Tuning a nanobody against YrdA

The starting design is a nanobody (VHH) modelled side-on against protein YrdA from a Porphyromonadaceae bacterium, meeting a surface made mostly of loops with its CDR3, CDR2 and framework. All structures here are predicted, and every effect rests on a computed assessment of the interface rather than a measurement.

Target sequence: MHTLYEKSTVEIGDYVSIGHNVTVHGAKIDDYALIGMGAILLDYAHVGEGAIVAAGALVLSNTVIPPYTLWAGVPAKFVKNVEPEKTNEMNRKIAHNYAMYSGWFKDEKSE

Starting nanobody: EVQLQESGGGLVQAGGSLRLSCAASGRSVSSLNVGWFRQAPGKEREFVAEIKSKGDRTYYADSVKGRFTISRDNAKNTVYLQMNSLKPEDTAVYYCAAKEDGKYPFSYWGQGTQVTVSS

Co-folded model of the target and the binder:
């Protein structure tokens, strides 16, 4: 994990799930958040409690992800509210299902 | 097991206030993370506020920050949601929910109380 010199830090709350190959660069991740594999969180990004960052998403600097929301894409954008009763396994499936490439597949498959 | 009962909903004019109560039984609210969620007709249920068992830390959705305050009264085994400066957009069924610290998801749910804010 990397930070900008003296302008940002990485803060990770309790019970956070972070997938493989995630890059966290000066971001704050609140309790119970799930960060999908391959996601990138840039400086001053804030992932709220119980939020899900989909696999491969790019969370730009200064982005505030509200609690219990799903964000996906490059750049990451709001997709839907997260049902708070879902398990970590169900939330991992949601994060994979909303991987950033799904929107690209629709455009690229026009050939 | 934990049972939750909401009360305090009703009809209120925009700009007005209401206080919702979530009375718990079966366990002490001091051992639970308790939150409020709301669902307007045709919309997904959304997070409103949460109070943690540890340190009484509180969290709010951006849409209610500065207007709503969540609090806990351990002696009455009750969690409150004080709602001020109400807007028509706050109209929804409000649900109290709880989970044990370190547990995910919210496992205990109330039946809901209707809040209607008229313009």
């Amino acid at each position: 994990m990397h930070t900008l010199y003296e302008k940002s830090t990485v803060e990770i709350g309790d019970y956070v799930s972070i997938g493989h190959n995630v890059t966290v660069h000066g971001a704050k991740i609140d309790d119970y958040a799930l960060i999908g594999m391959g996601a990138i969180l840039l400086d001053y990004a804030h992932v709220g409690e119980g939020a899900i960052v989909a696999a491969g998403a790019l969370v730009l600097s200064n982005t505030v992800i509200p609690p219990y929301t799903l964000w996906a894409g490059v750049p990451a954008k709001f997709v839907k509210n997260v049902e708070p009763e879902k398990t970590n396994e169900m939330n991992r499936k949601i994060a994979h299902n909303y991987a950033m490439y799904s929107g690209w597949f629709k455009d690229e498959k026009s050939e | 097991e934990v049972q939750l009962q909401e009360s305090g909903g009703g009809l209120v004019q925009a700009g007005g206030s209401l206080r919702l109560s979530c009375a718990a039984s079966g366990r002490s609210v001091s051992s639970l993370n308790v939150g409020w969620f709301r669902q307007a007709p045709g919309k997904e249920r959304e997070f409103v506020a949460e109070i943690k068992s540890k340190g009484d830390r509180t969290y709010y959705a951006d849409s209610v920050k500065g207007r709503f305050t969540i609090s806990r009264d351990n002696a009455k085994n009750t969690v409150y949601l004080q709602m001020n400066s109400l807007k028509p957009e706050d109209t929804a069924v409000y649900y109290c929910a709880a989970k044990e610290d370190g547990k995910y998801p919210f496992s205990y749910w109330g039946q809901g109380t209707q809040v209607t804010v008229s313009s």

Residues are numbered sequentially along each chain, not by an antibody scheme. In the binder's CDR3, F106 lies against target Y68 and P84 and makes a backbone-to-backbone hydrogen bond with P84, while P105 rests on target E85. Binder K99, G102 and Y104 gather around target Y32, with K99 also hydrogen bonding to target Y68 and Y104 to target N91. From the framework, F37 and W109 cover target P84, F47 meets target P67 and Y68, and E44 hydrogen bonds to target N81. In CDR2, K52 forms a salt bridge with target E49, which also has binder E50 close by.

1. The mutation E to F at position 50, in CDR2, is predicted to impair binding. The glutamate sits near the like charge of target E49, so removing it might seem a relief, yet with phenylalanine the nanobody has no reliable placement on the target. A bulky, nonpolar ring may fit poorly in this charged corner. The starting design remains the reference, the best design so far and the one on which each round is built.

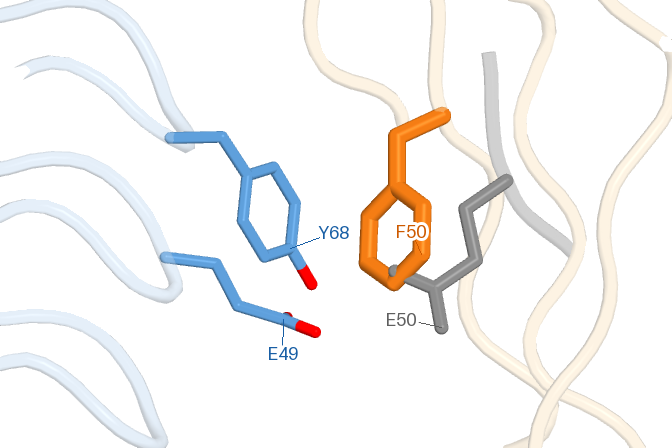
E to F at position 50 near target E49 and Y68, with the old side chain in gray, the new one in orange and target residues in blue. Only one of the repeated predictions is pictured each time, with dashes for its possible hydrogen bonds; the text goes by what most predictions agree on, which may be fewer bonds.

2. K to E at position 99, in CDR3, comes out weaker than the reference in predicted binding. The lysine lies along target Y32 and hydrogen bonds to target Y68, whereas the glutamate variant cannot be placed with confidence. Glutamate is shorter, oppositely charged and unable to donate that bond, and it probably also adds unwelcome charge near target E49. The lysine stays.

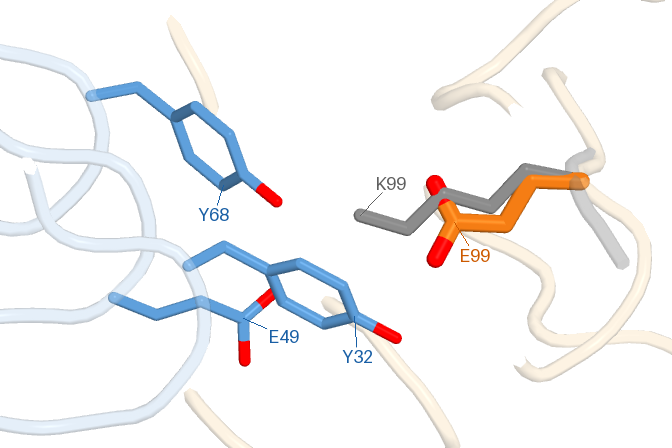
K to E at position 99, laid onto the earlier design's pose, with target Y32, E49 and Y68.

3. With R to K at position 57 introduced in CDR2, predicted affinity holds about steady. Neither side chain keeps a consistent contact with the target in these models, and the positive charge is preserved, so there is little for the interface to register. The reference keeps its arginine.

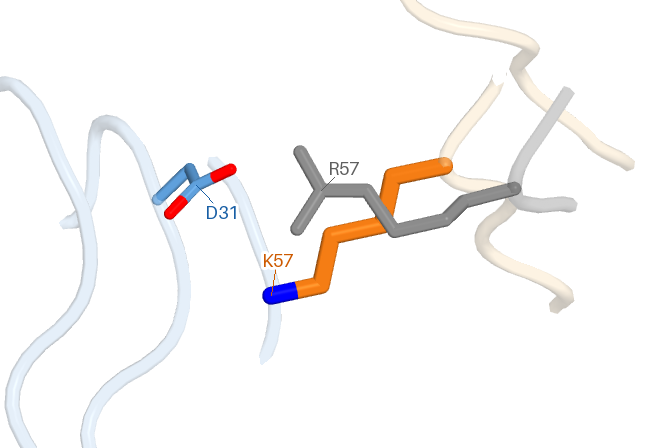
R to K at position 57, shown with target D31.

4. Owing to E to D at position 50 together with F to D at position 106, the modelled complex weakens. No dependable binding arrangement emerges. The likelier culprit is the loss of the ring that covers target Y68 and P84, since a small carboxylate is a poor partner for those surfaces. The acid beside target E49 is shortened at the same time, however, and the effects cannot be separated. Neither mutation is kept.

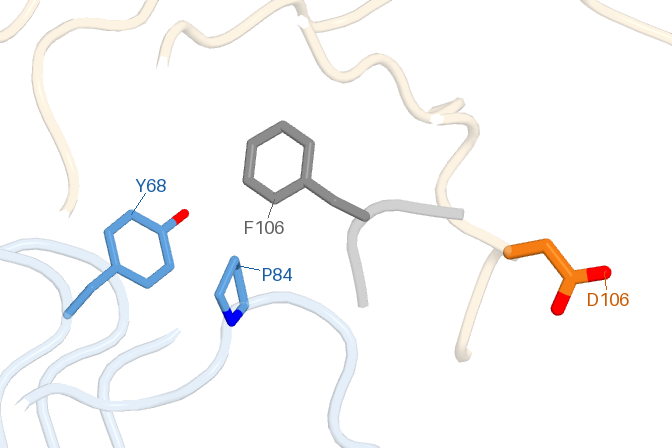
F to D at position 106, laid onto the earlier design's pose, with target Y68 and P84.

5. The variant with P to S at position 105, in CDR3, shows greatly improved predicted binding. Proline simply rests against target E85. Serine keeps that contact and adds hydrogen bonds to the backbone of target E85 and K86, a plausible source of the gain in this setting, as proline has neither a hydroxyl nor an amide hydrogen to offer. The interface also adjusts elsewhere: binder E50 takes over from K99 in hydrogen bonding to target Y68, and binder K52 and Y59 settle against target E49. This becomes the reference.

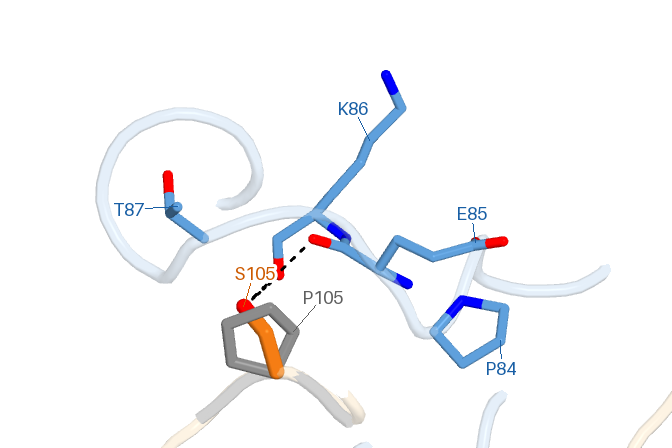
P to S at position 105 beside target P84, E85, K86 and T87.

6. Y to L at position 59, in CDR2, deserves a look because it improves predicted binding. Tyrosine contacts target E49, while leucine reaches both E49 and P67, and a branched aliphatic side chain is a natural partner for a proline ring. In the framework, E44 gains contact with target K80, and the backbone of R45 hydrogen bonds to target N81. Binder K52 loses its close packing with target E49, and S105 its bond to the target E85 backbone, so the benefit may reflect a small overall reseating. The leucine is carried forward with S105.

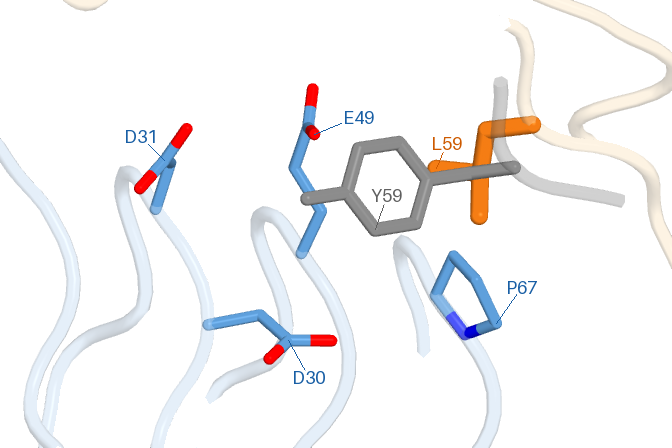
Y to L at position 59 with target D30, D31, E49 and P67.

7. Set against the reference, D to G at position 101, in CDR3, is computed to be about equivalent. The aspartate only grazes target Y15 and Y32, and glycine retains just a glancing contact with Y32. This side chain seems to contribute little here, and the reference is unchanged.

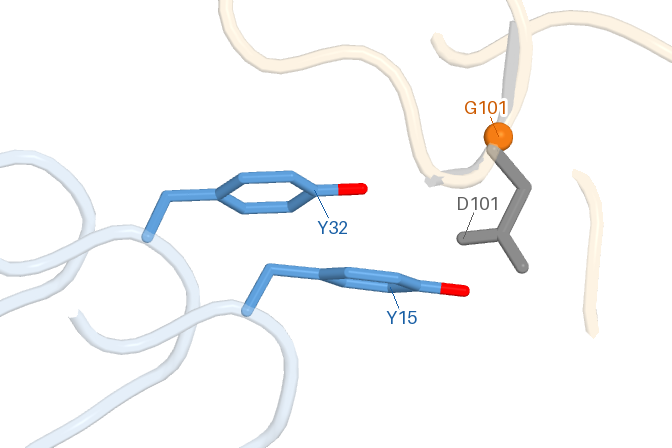
D to G at position 101 near target Y15 and Y32.

8. With N to Q at position 33, in CDR1, and S to L at position 105, predicted affinity falls sharply. The asparagine hardly reaches target Y32, and the longer glutamine finds a hydrogen bond to target E49. Leucine lies against target E85 and K86 but gives up serine's bond to the K86 backbone, while binder W109 loses contact with E85. A large side chain at 105 may hold this target loop away, although the glutamine could share the blame. Both are dropped.

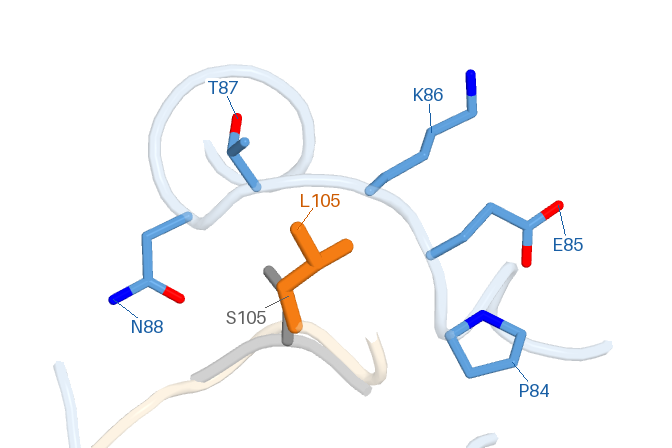
S to L at position 105 alongside target residues P84 through N88.

9. Owing to K to T at position 99 and G to D at position 102, the complex is predicted to weaken severely. Both original residues engage target Y32, the lysine by lying against it and the glycine through a backbone hydrogen bond, and the variant has no trustworthy docked position. Threonine lacks lysine's reach, and aspartate may disfavor a backbone shape that glycine permits. Either could be responsible, and neither is retained.

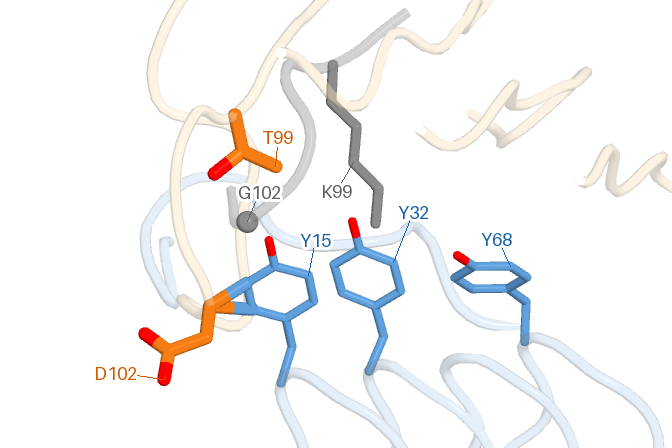
G to D at position 102 and K to T at position 99, with target Y15, Y32 and Y68.

10. The variant carrying D to I at position 101 shows essentially unchanged predicted binding. Isoleucine makes real contact with target Y15, which aspartate only brushes, and binder Y104 picks up target S17, but binder W109 comes away from target E85. These changes may offset each other or simply matter little. The reference stands.

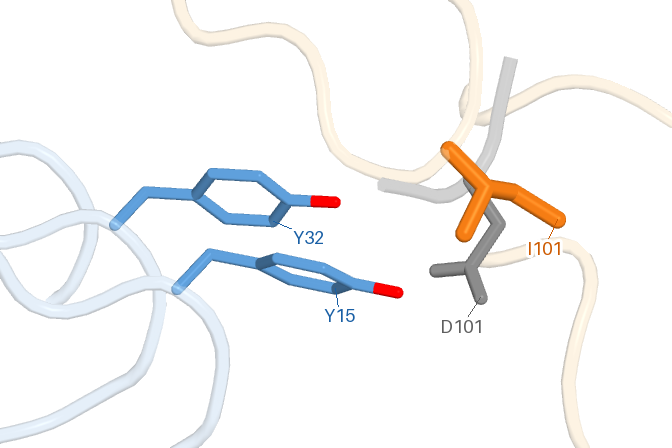
D to I at position 101 near target Y15 and Y32.

11. E to D at position 100, in CDR3, does not appreciably move predicted binding. Glutamate is only at the fringe of target Y32, and the shorter aspartate has no persistent partner. With the charge conserved and so little contact to lose, that is unsurprising. The glutamate stays.

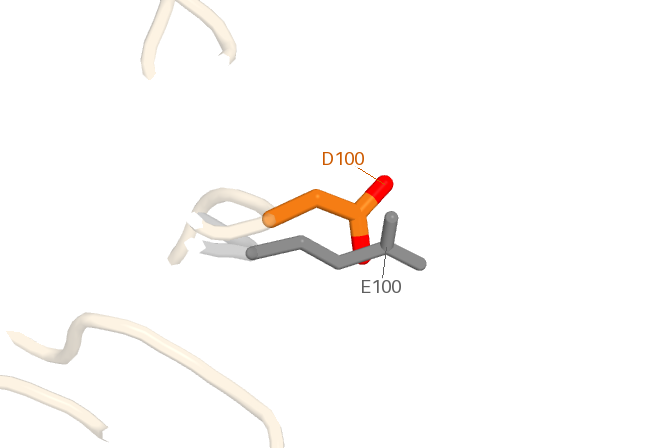
E to D at position 100, with no target residue close enough to be drawn.

12. L to T at position 59 is roughly level with the reference in predicted binding. Threonine preserves the contacts with target E49 and P67 and adds a hydrogen bond to E49, while binder K52 moves against target D31. The new bond brings no clear benefit, perhaps because it merely replaces bonds to water. What leucine and threonine share, and tyrosine lacks, is the contact with P67. Leucine is retained.

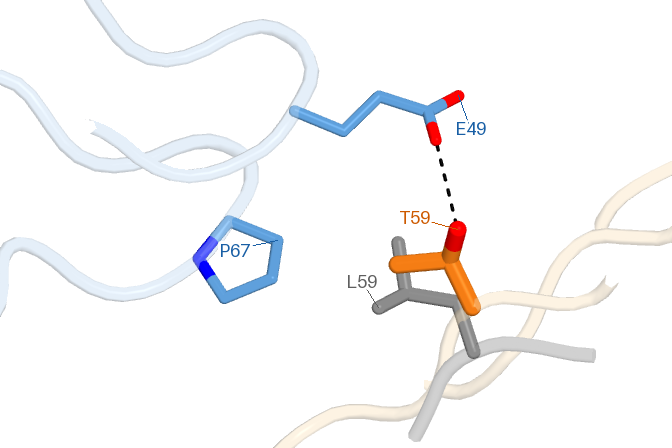
L to T at position 59 with target E49 and P67.

13. With D to E at position 101 in place, expected affinity stays much the same. The extra methylene lets the carboxylate hydrogen bond to target Y15, which aspartate scarcely reaches. Glycine, isoleucine and glutamate all perform like aspartate, suggesting that engaging Y15 earns little. The mutation is not adopted.

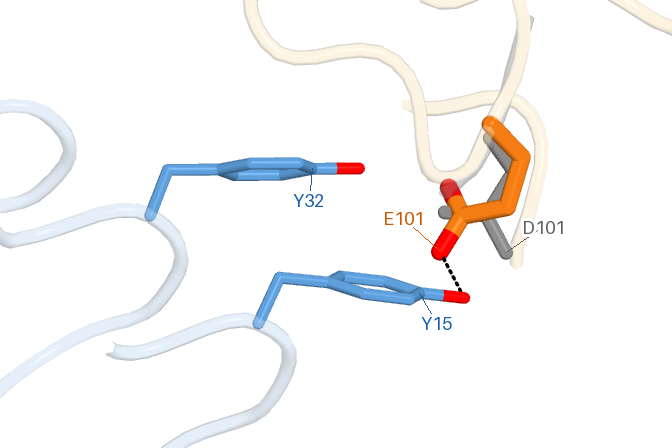
D to E at position 101 near target Y15 and Y32.

14. Owing to F to L at position 106, the modelled complex weakens greatly. Phenylalanine spans target Y68 and P84 while its backbone bonds to P84, and with leucine no convincing complex forms. This time the position is tested alone, and hydrophobicity is evidently insufficient. The broad, flat ring probably fills the space in a way leucine cannot, so phenylalanine stays.

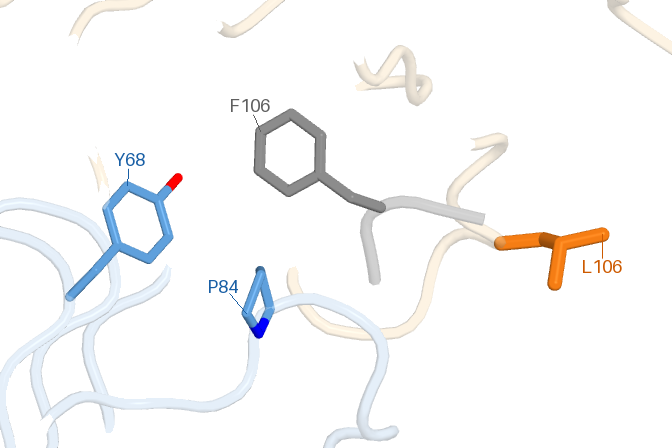
F to L at position 106, laid onto the earlier design's pose, with target Y68 and P84.

15. The variant with Y to L at position 104, in CDR3, shows much reduced predicted binding. In the reference, tyrosine touches target Y32, N88 and N91. Leucine keeps Y32 and N88 but falls short of N91 in the target helix, and although binder S105 regains its bond to the target E85 backbone, that does not compensate. Leucine may simply be a poor shape for this spot, but the contacts do not readily explain so large a drop. It is discarded.

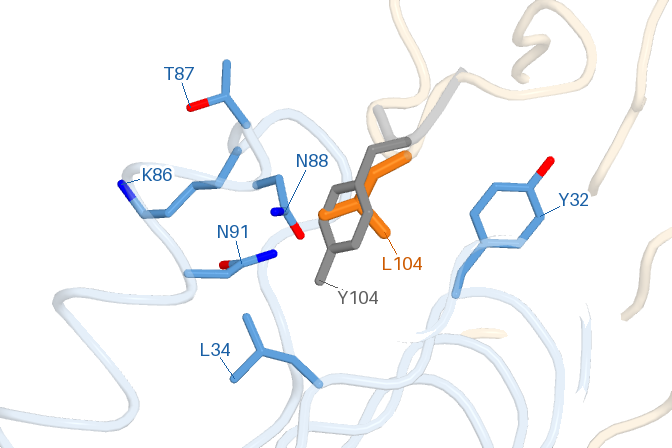
Y to L at position 104 among target Y32, L34, K86, T87, N88 and N91.

16. E to V at position 100 combined with Y to L at position 104 is predicted to impair binding. Valine, like glutamate, only skims target Y32. Leucine again loses target N91, and binder W109 loses target E85. The setback is smaller than with the leucine alone, hinting that valine softens it, though no new contact shows how. The reference is kept.

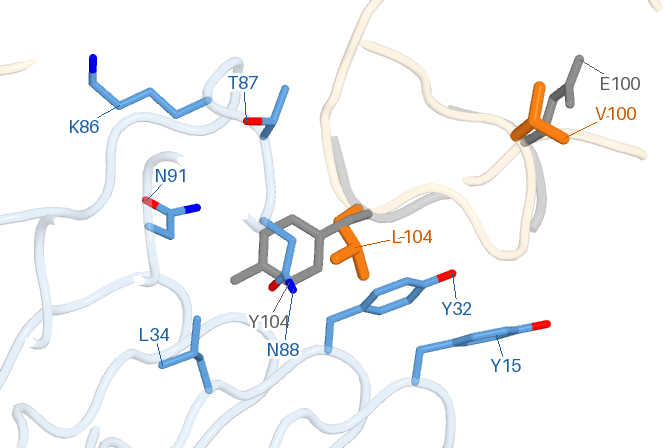
Y to L at position 104 and E to V at position 100, with target residues including Y15, Y32, N88 and N91.

17. Compared with the reference, F to I at position 106 is predicted to bind far more weakly. In place of the ring's snug contact with target Y68 and P84, there is again no well-defined placement. Isoleucine branches differently from leucine yet fares just as poorly, which strengthens the inference that this site needs the size or flatness of the ring. Phenylalanine remains.

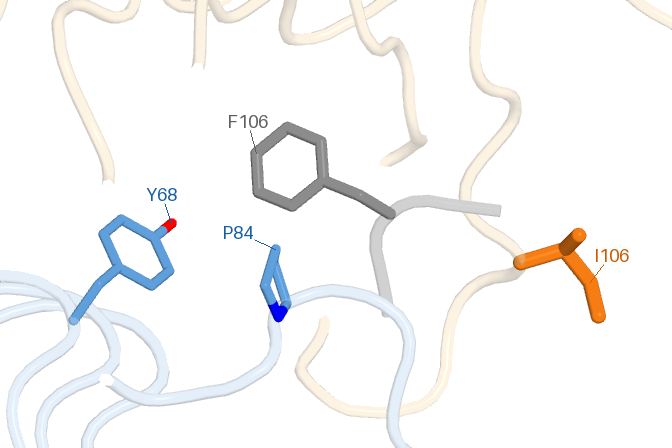
F to I at position 106, laid onto the earlier design's pose, with target Y68 and P84.

18. With Y to V at position 104 and S to P at position 105 introduced together, predicted affinity rises. Valine holds only target N88, giving up Y32 and N91. The restored proline forfeits the bond to the target K86 backbone but lies against T87 as well as E85, and binder W109 loses E85. The contacts alone do not explain the gain. A beta-branched residue before a proline restricts the backbone, so the pair may hold CDR3 in a favorable shape. Valine is never tested alone, and serine outperforms proline next to tyrosine, so the credit belongs to the combination, which becomes the reference.

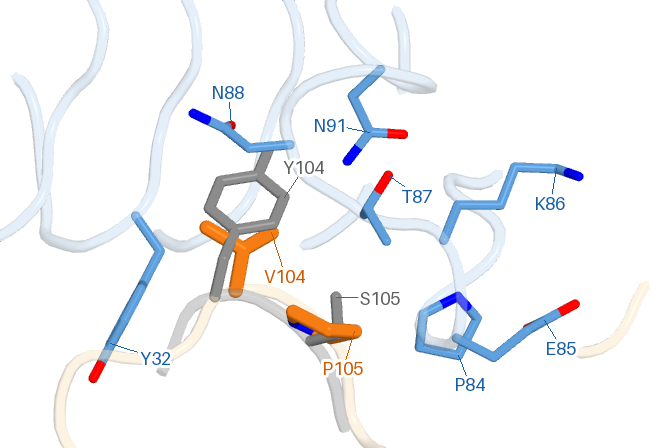
Y to V at position 104 and S to P at position 105, with target Y32, P84 through N88, and N91.

The design from round 18 is the best overall and is predicted to bind far better than the start. It differs only by Y to L at position 59 and Y to V at position 104, since position 105 has returned to proline.

Final nanobody: EVQLQESGGGLVQAGGSLRLSCAASGRSVSSLNVGWFRQAPGKEREFVAEIKSKGDRTLYADSVKGRFTISRDNAKNTVYLQMNSLKPEDTAVYYCAAKEDGKVPFSYWGQGTQVTVSS

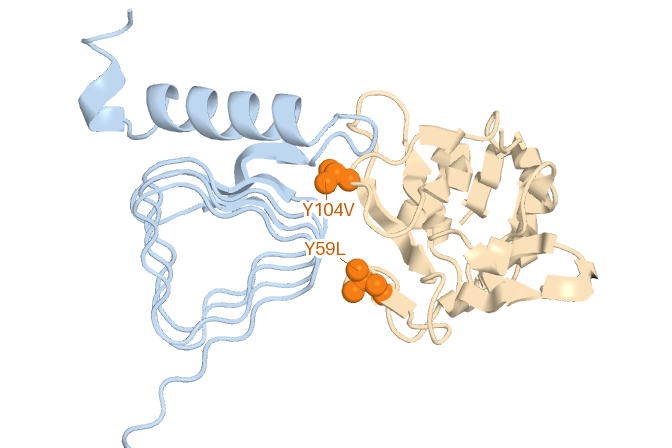
The whole final complex, with the target in pale blue, the binder in pale orange and the side chains that differ from the start as orange spheres.

Against this target, the predictions favor an aromatic core over target P67, Y68 and P84, supplied by binder F106 and framework F37, F47 and W109. Of these, only F106 is tested, and aliphatic replacements are very costly. Around target Y32, they favor keeping the long side chain of binder K99 and the backbone hydrogen bond of G102, joined in the final model by bonds from binder N33 and D101. At the acidic patch, binder K52 pairs with target D31 and E49, and R57 with D31, while binder E50 bonds to target Y68 despite the neighboring like charge. Binder position 59 does best with a modest side chain that reaches target P67, either leucine or threonine.

Binder positions 104 and 105, facing the target stretch from E85 to N91, are best chosen as a pair: tyrosine does well with serine, and valine with proline does better. The predictions argue against leucine at 104, phenylalanine at 50 and glutamate at 99, and less certainly against leucine at 105, threonine at 99 and aspartate at 102, which appear only alongside other mutations. Conservative swaps at binder positions 57 and 100 and quite varied ones at 101 are tolerated, but extra contacts from that edge of CDR3 bring no predicted gain in affinity.